Biochemist: This site on a DUF4314 domain-containing protein from Planctomycetota mixes exposed leucine, phenylalanine and methionine with charged side chains. How does a 90-residue minibinder cover the greasy patches while satisfying the charges beside them?

The target is: MKTFYVATLARYVLVDAADETEAASLGRDALHALYADLRAKHGRDIPIEMRTVRLATNAEINLLQFHQRMLREDAVLQLKAGDRIRLVRMADDPDPVPVGQRGTVVDIHPHDGWTQVDVDWDSGRSLMLSIPPDEIEIETGEAMEGQQ

The starting binder is: SVLFMYLLLVENITGKFEEIKKLMLENNYPGAEKLIKKNKEVKKKSIEKLTEILKKYQEDPSLSPLETMKKLQSVFDDFNDDLAEVIDFN

Predicted complex (target, then binder):
């Protein structure tokens, strides 16, 4: 797997693919989704014209990874009781919850330099997260939206 | 860190401008000279905004690193939007 840069003239996506053919296919779909804002703004269809398919540079990969890390940090600050989450990484725990396990946030306790997140895992365990170094993703659950 | 994010953003904005310029010249885009000039101004203004955010962060110890990085990200998002508008999207 390699990381490819797939772009129209103005916008790009980074995709993991085995070769340029797969990258172009995955990238076209991602670019189409990326232009949804401009379609809505201008009230017209915008077809995707791919101009570039190439390997991503280290600078491009590093920026994406930094952005993803920043989004995860910001999401932790937005966590509240009842939020649905999925475990991405649990470090330094002797009996960790499996990566990919889903759970519900019970409570959030900020400390100096880290945040404790108490979680009821779907497995039945109640094991807290230490963030950092543990990592989670907030799931946009339809159940949360349906409770409005 | 804020400084690290700033350096990454400047590198990526500069690289994206050079890529667009190269593509326009290699493919003889109609009006390439005018579009490249507009894109250069977008790049310049974006880097100036990033630099001002970094300067304020360095001068004011009360500013949050995460909130500062969100401001930097917003400038990068605006840069990408402005490029799409200048170039007619695709």
């Amino acid at each position: 797997m390699k990381t490819f840069y797939v772009a129209t003239l103005a916008r790009y996506v980074l995709v993991d693919a085995a070769d340029e053919t797969e990258a172009a296919s995955l990238g076209r779909d991602a670019l189409h989704a990326l232009y949804a804002d401009l379609r809505a703004k201008h009230g017209r269809d915008i077809p995707i014209e791919m101009r570039t398919v190439r390997l991503a540079t280290n600078a491009e990969i590093n920026l994406l990874q930094f952005h993803q890390r920043m989004l995860r940090e910001d999401a932790v600050l937005q966590l509240k009781a009842g939020d649905r989450i999925r475990l991405v990484r649990m470090a330094d725990d002797p009996d960790p919850v499996p990566v990919g396990q889903r759970g519900t946030v019970v409570d959030i306790h900020p400390h100096d330099g880290w945040t404790q997140v108490d979680v009821d895992w779907d497995s039945g365990r109640s094991l807290m997260l230490s963030i950092p170094p543990d990592e989670i993703e907030i799931e946009t659950g339809e159940a949360m939206e349906g409770q409005q | 860190s804020v400084l690290f994010m700033y350096l990454l953003l400047v590198e990526n904005i500069t690289g994206k401008f050079e890529e667009i310029k190269k593509l326009m010249l290699e493919n003889n885009y109609p009006g390439a000279e005018k579009l490249i000039k507009k894109n250069k101004e977008v790049k310049k203004k974006s880097i100036e905004k990033l630099t001002e955010i970094l300067k304020k962060y360095q001068e004011d110890p009360s500013l949050s690193p995460l909130e500062t990085m969100k401001k930097l990200q917003s400038v990068f998002d605006d840069f990408n939007d402005d490029l799409a508008e200048v170039i007619d999207f695709n």

Structural biologist: Every structure and binding verdict here is computed, not measured. Initially, the binder's first helix lies against target Leu9, Leu63 and Phe66, while its third helix pairs charges with target Arg11, Lys41 and Asp74.

Biochemist: Does a binder with tyrosine in place of Glu19, valine in place of Ile20 and leucine in place of Phe89 bind less well than the start?

Structural biologist: Yes, far less well, in the prediction. Originally Glu19 pairs with target Arg54, Ile20 rests on target Leu9, and Phe89 nestles among target Leu38, His42, Arg44 and Ile46. The candidate has no reliable placement, and no single mutation can be blamed.

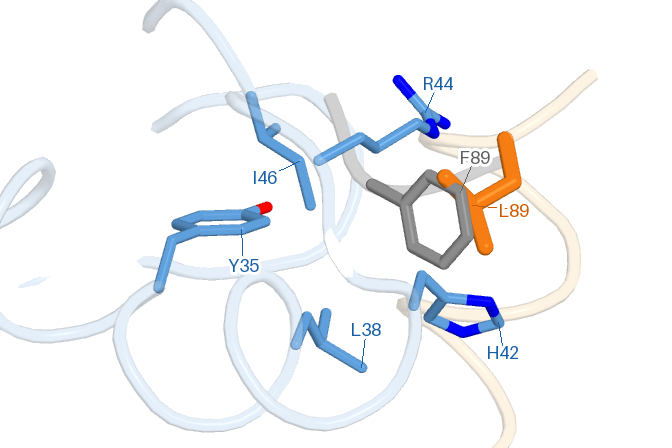
Leucine in place of binder Phe89, with the old side chain gray, the new one orange, and target residues including Leu38, His42 and Ile46 blue. Each close-up shows one of several predicted models, with close polar atoms joined by dashes; the text goes by what most predictions agree on, which may be fewer bonds.

Biochemist: Is threonine in place of binder Leu66 expected to enhance or reduce affinity?

Structural biologist: It's expected to reduce it. This third-helix leucine covers target Asp74 and Leu77, whereas threonine only grazes the latter. The shorter, more polar side chain probably buries less surface.

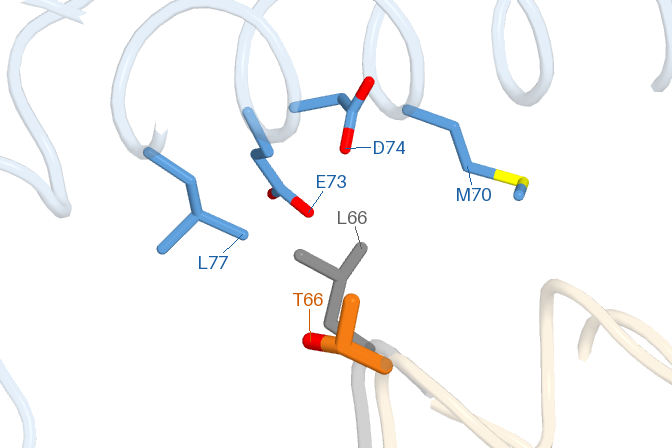
Threonine in place of binder Leu66, near target Asp74 and Leu77.

Biochemist: What's your verdict on isoleucine in place of binder Met5, alanine in place of Leu8 and serine in place of Phe76?

Structural biologist: A large predicted hindrance. The original trio covers target Asn62, Leu63, Phe66 and Met70, and no trustworthy complex emerges without it. Stripping nonpolar bulk from this patch is a plausible cause.

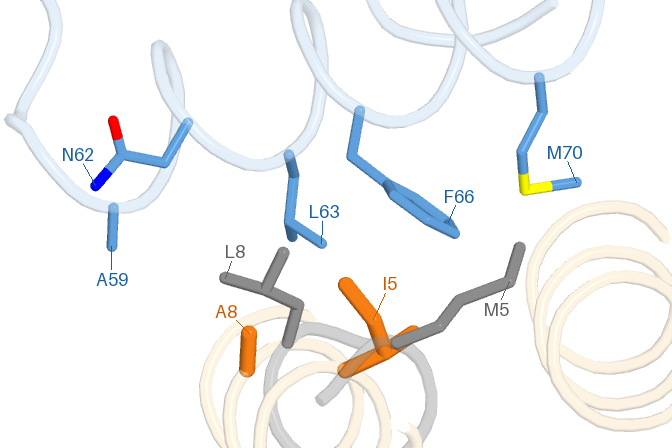
Alanine in place of binder Leu8 and isoleucine in place of Met5, near target Leu63, Phe66 and Met70.

Biochemist: Is the target held more firmly with methionine in place of binder Leu23, proline in place of Asp81 and methionine in place of Leu83?

Structural biologist: No, far less firmly as modelled, and the docking is uncertain. Leu23 originally meets target Leu9, Asp81 pairs with target Arg11, and Leu83 skims target Ala10. Proline removes a charge and may distort the third helix, though its effect isn't isolated.

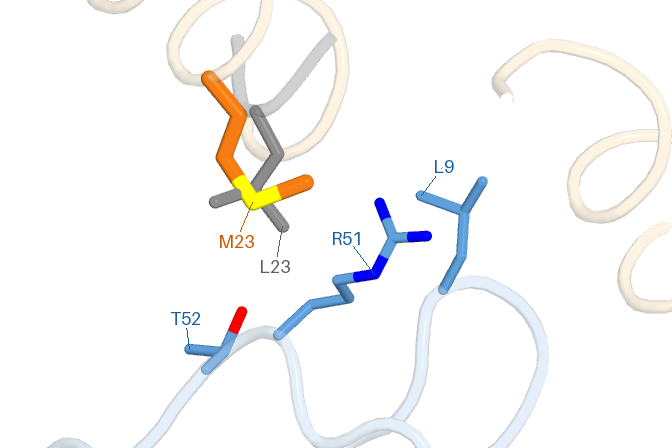
Methionine in place of binder Leu23, near target Leu9, Arg51 and Thr52.

Biochemist: What happens with just alanine in place of binder Leu83?

Structural biologist: Predicted binding deteriorates. Both side chains hardly reach target Ala10, so that contact explains little. Elsewhere, binder Glu11 and Asn12 lose target Ala59 as other contacts shift. Perhaps leucine supports the binder's own fold.

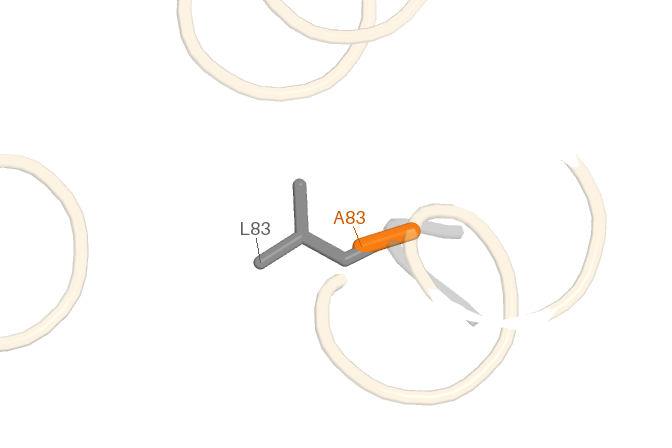
Alanine in place of binder Leu83.

Biochemist: What's the effect of asparagine in place of binder Phe89 and histidine in place of Asn90?

Structural biologist: Neutral, by prediction. In the binder's tail, Asn89 gives up phenylalanine's packing with target Leu38 and Ile46 but hydrogen-bonds to target His42 and Arg44, which may compensate. His90, like its predecessor, finds no lasting partner. The start remains the current lead.

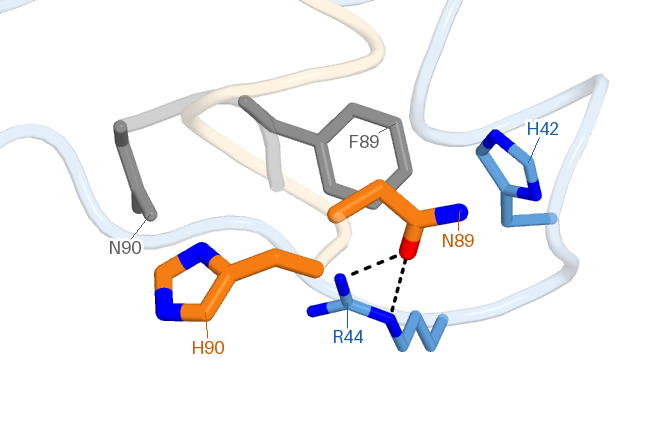
Asparagine in place of binder Phe89 and histidine in place of Asn90, with target His42 and Arg44.

Biochemist: Does a candidate with isoleucine in place of Glu11, aspartate in place of Asn12 and methionine in place of Leu23 bind less well?

Structural biologist: Yes, it's predicted to. On the first helix, Ile11 keeps little of glutamate's contact with target Ala59, and Asp12 hydrogen-bonds to target Tyr12 instead of that alanine's backbone. Met23 keeps target Leu9 and adds Arg51. Their contributions can't be separated.

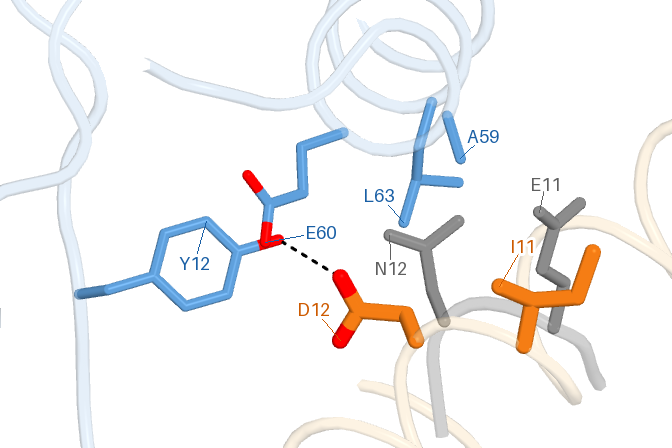
Aspartate in place of binder Asn12 and isoleucine in place of Glu11, near target Tyr12, Ala59 and Leu63.

Biochemist: Should leucine in place of binder Tyr29 enhance or reduce affinity?

Structural biologist: A reduction is expected. This loop tyrosine lies against target Leu9 and Arg51 and hydrogen-bonds to the arginine. Leucine merely brushes both, presumably missing the ring's reach and its hydroxyl.

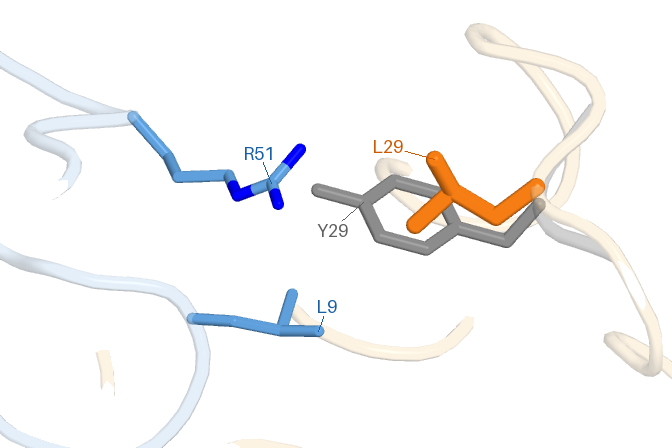
Leucine in place of binder Tyr29, near target Leu9 and Arg51.

Biochemist: Is valine in place of binder Ile20, alone, a help, a hindrance or neither?

Structural biologist: Neither, really, as computed, so it isn't kept. Valine is also beta-branched and still meets target Leu9. The first candidate's decline therefore probably involves its other mutations.

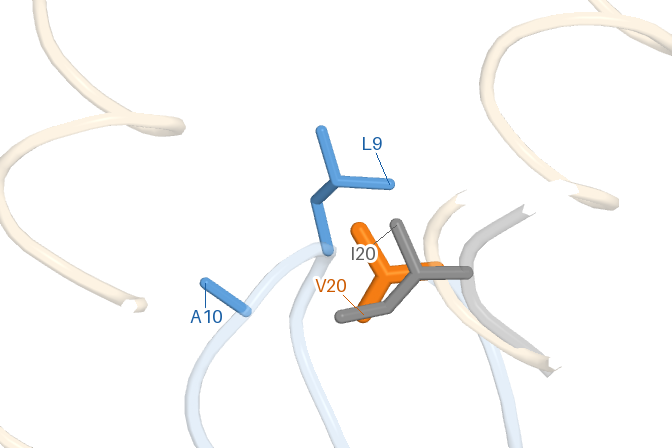
Valine in place of binder Ile20, near target Leu9 and Ala10.

Biochemist: I'm curious whether tyrosine in place of binder Ser1, methionine in place of Glu11 and valine in place of Glu85 give a firmer hold.

Structural biologist: No, a much weaker predicted hold, without a dependable bound arrangement. Ser1 originally grazes target Phe66, and Glu11 meets target Ala59. Glu85 has a salt bridge to target Lys41 and a hydrogen bond to target His42. Valine can supply neither, which may contribute.

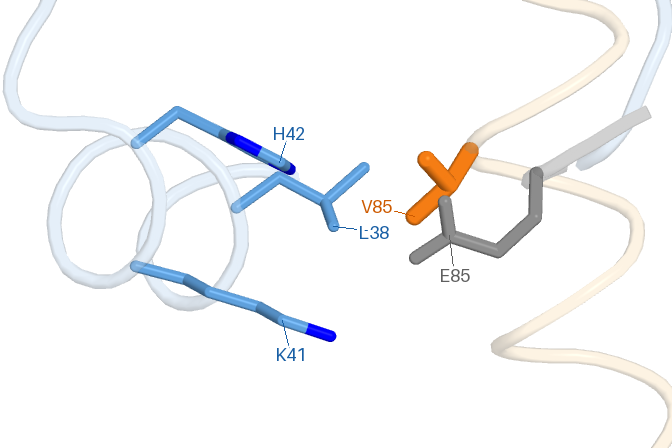
Valine in place of binder Glu85, near target Leu38, Lys41 and His42.

Biochemist: What happens when the binder carries aspartate in place of Glu19?

Structural biologist: Computed binding deteriorates sharply, and the candidate can't be placed with confidence. Aspartate keeps the charge but is one methylene shorter, suggesting that the salt bridge to target Arg54 needs glutamate's reach.

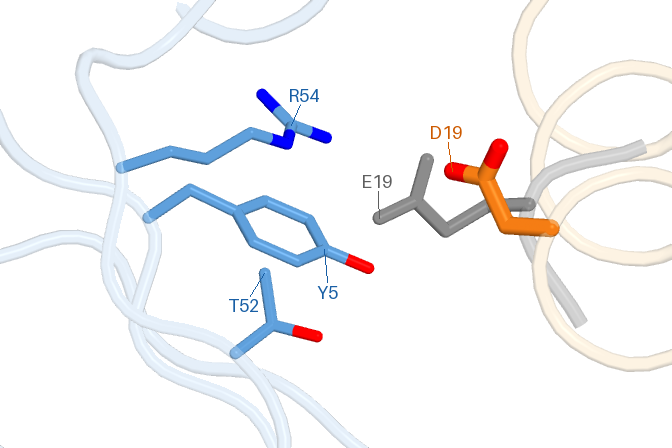
Aspartate in place of binder Glu19, near target Tyr5, Thr52 and Arg54.

Biochemist: Briefly, what's the effect of tryptophan in place of binder Lys16?

Structural biologist: Strongly negative in the prediction, with no convincing complex. This first-helix lysine hydrogen-bonds to the backbone of target Ala10 and lies along target Tyr12. A rigid, bulky indole probably fits poorly where a flexible cation sits.

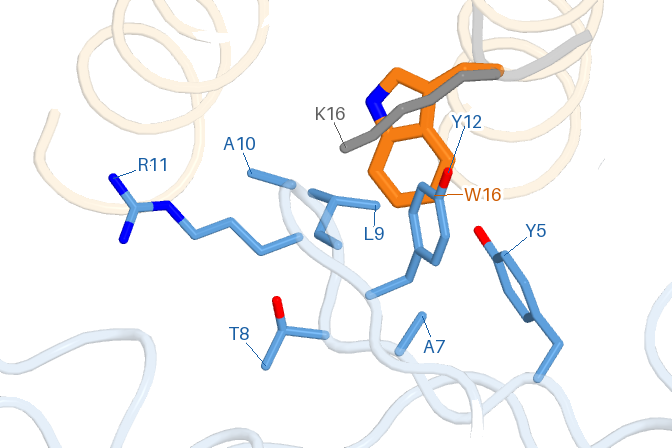
Tryptophan in place of binder Lys16, near target Ala10, Arg11 and Tyr12.

Biochemist: Does the candidate with asparagine in place of Asp88 bind less well than the current lead?

Structural biologist: No, it's predicted to bind better and becomes the current lead. Late in the third helix, aspartate has no persistent partner, while asparagine lightly touches target Tyr35 and Arg44. Among other shifts, binder Glu19 gains a hydrogen bond to target Thr52, but the contacts don't clearly explain the improvement.

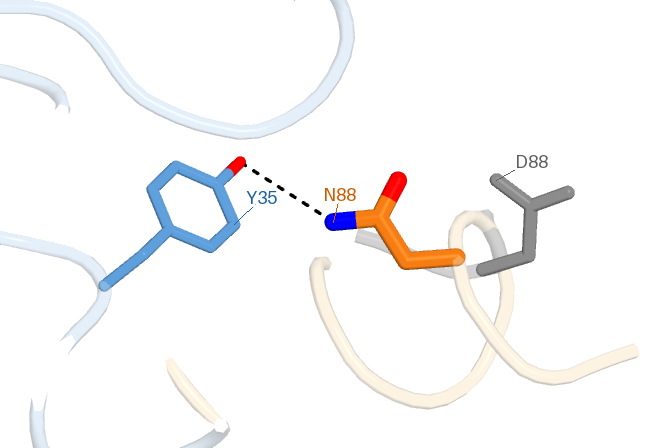
Asparagine in place of binder Asp88, near target Tyr35.

Biochemist: Are lysine in place of binder Phe4, leucine in place of Met69 and aspartate in place of Asn88 together affinity-enhancing or affinity-reducing?

Structural biologist: They're expected to be enhancing, and all three carry forward. Lys4 retains contact with target Phe66, while Leu69 keeps that ring and adds target Met70. The restored Asp88 now hydrogen-bonds to target Tyr35. Either new contact might help, but neither is isolated.

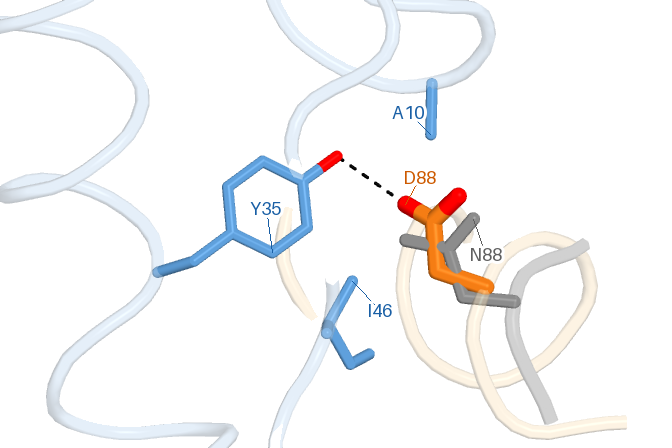
Aspartate in place of binder Asn88, near target Ala10, Tyr35 and Ile46.

Biochemist: And your verdict on tyrosine in place of binder Met5 with arginine in place of Lys16?

Structural biologist: A predicted help, making this the current lead. Where methionine meets only target Phe66, tyrosine also reaches target Leu63, His67 and Met70, hydrogen-bonding to the histidine. Arginine preserves the bond to target Ala10 and adds packing against target Tyr12. Broader coverage may explain the pair's gain.

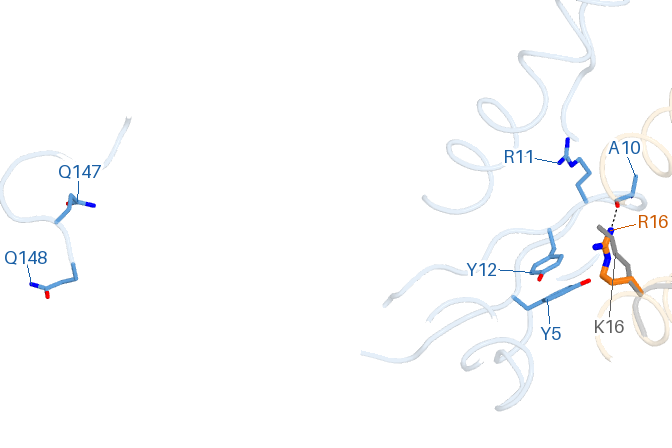
Arginine in place of binder Lys16, near target Tyr5, Ala10 and Tyr12.

Biochemist: In this setting, does asparagine in place of binder Asp88 leave the target bound more firmly?

Structural biologist: No, about as firmly by prediction, so aspartate stays. Hydrogen bonds to target Tyr35 and Arg44 give way to glancing contacts with target Ala10, Tyr35, Leu38 and Ile46. Asparagine's earlier advantage apparently depends on the surrounding sequence.

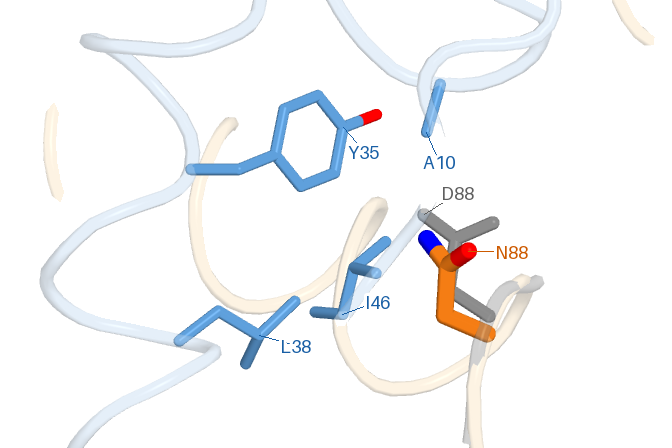
Asparagine in place of binder Asp88, near target Ala10, Tyr35, Leu38 and Ile46.

Biochemist: Which design is best overall?

Structural biologist: The one with lysine in place of Phe4, tyrosine in place of Met5, arginine in place of Lys16 and leucine in place of Met69. Its predicted binding is far better than the start's, with a confidently modelled interface.

Its sequence is: SVLKYYLLLVENITGRFEEIKKLMLENNYPGAEKLIKKNKEVKKKSIEKLTEILKKYQEDPSLSPLETLKKLQSVFDDFNDDLAEVIDFN

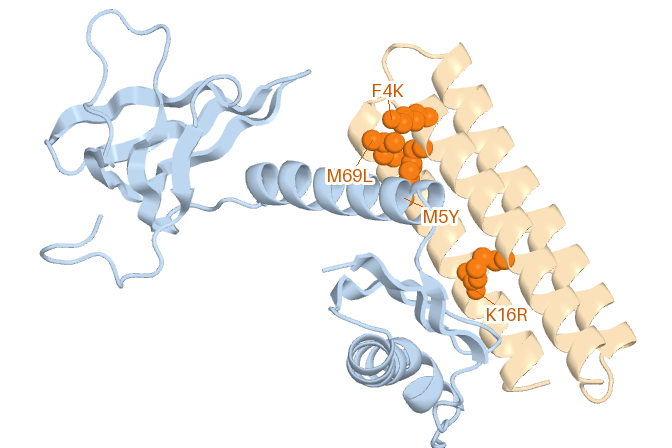
The final complex, with the target pale blue, the binder pale orange and side chains that differ from the start as orange spheres.

Biochemist: So what does this target want from a binder?

Structural biologist: The predictions favor large nonpolar or aromatic side chains over target Leu63, Phe66, His67 and Met70, supplied by binder Tyr5, Leu8, Leu69 and Phe76. Around target Leu9, they favor binder Tyr29 and accept isoleucine or valine at binder position 20.

They also favor a long, positive hydrogen-bond donor at binder position 16 and glutamate at 19, facing target Arg54. Binder Asp81 and Glu85 complement target Arg11 and Lys41, though the evidence comes from combined mutations. Binder positions 88 and 89 appear more adaptable.

The modelled results argue against shortening binder Glu19, Tyr29, Leu66 or Leu83 and against tryptophan at 16. Less directly, they discourage proline in the third helix and thinning the hydrophobic face.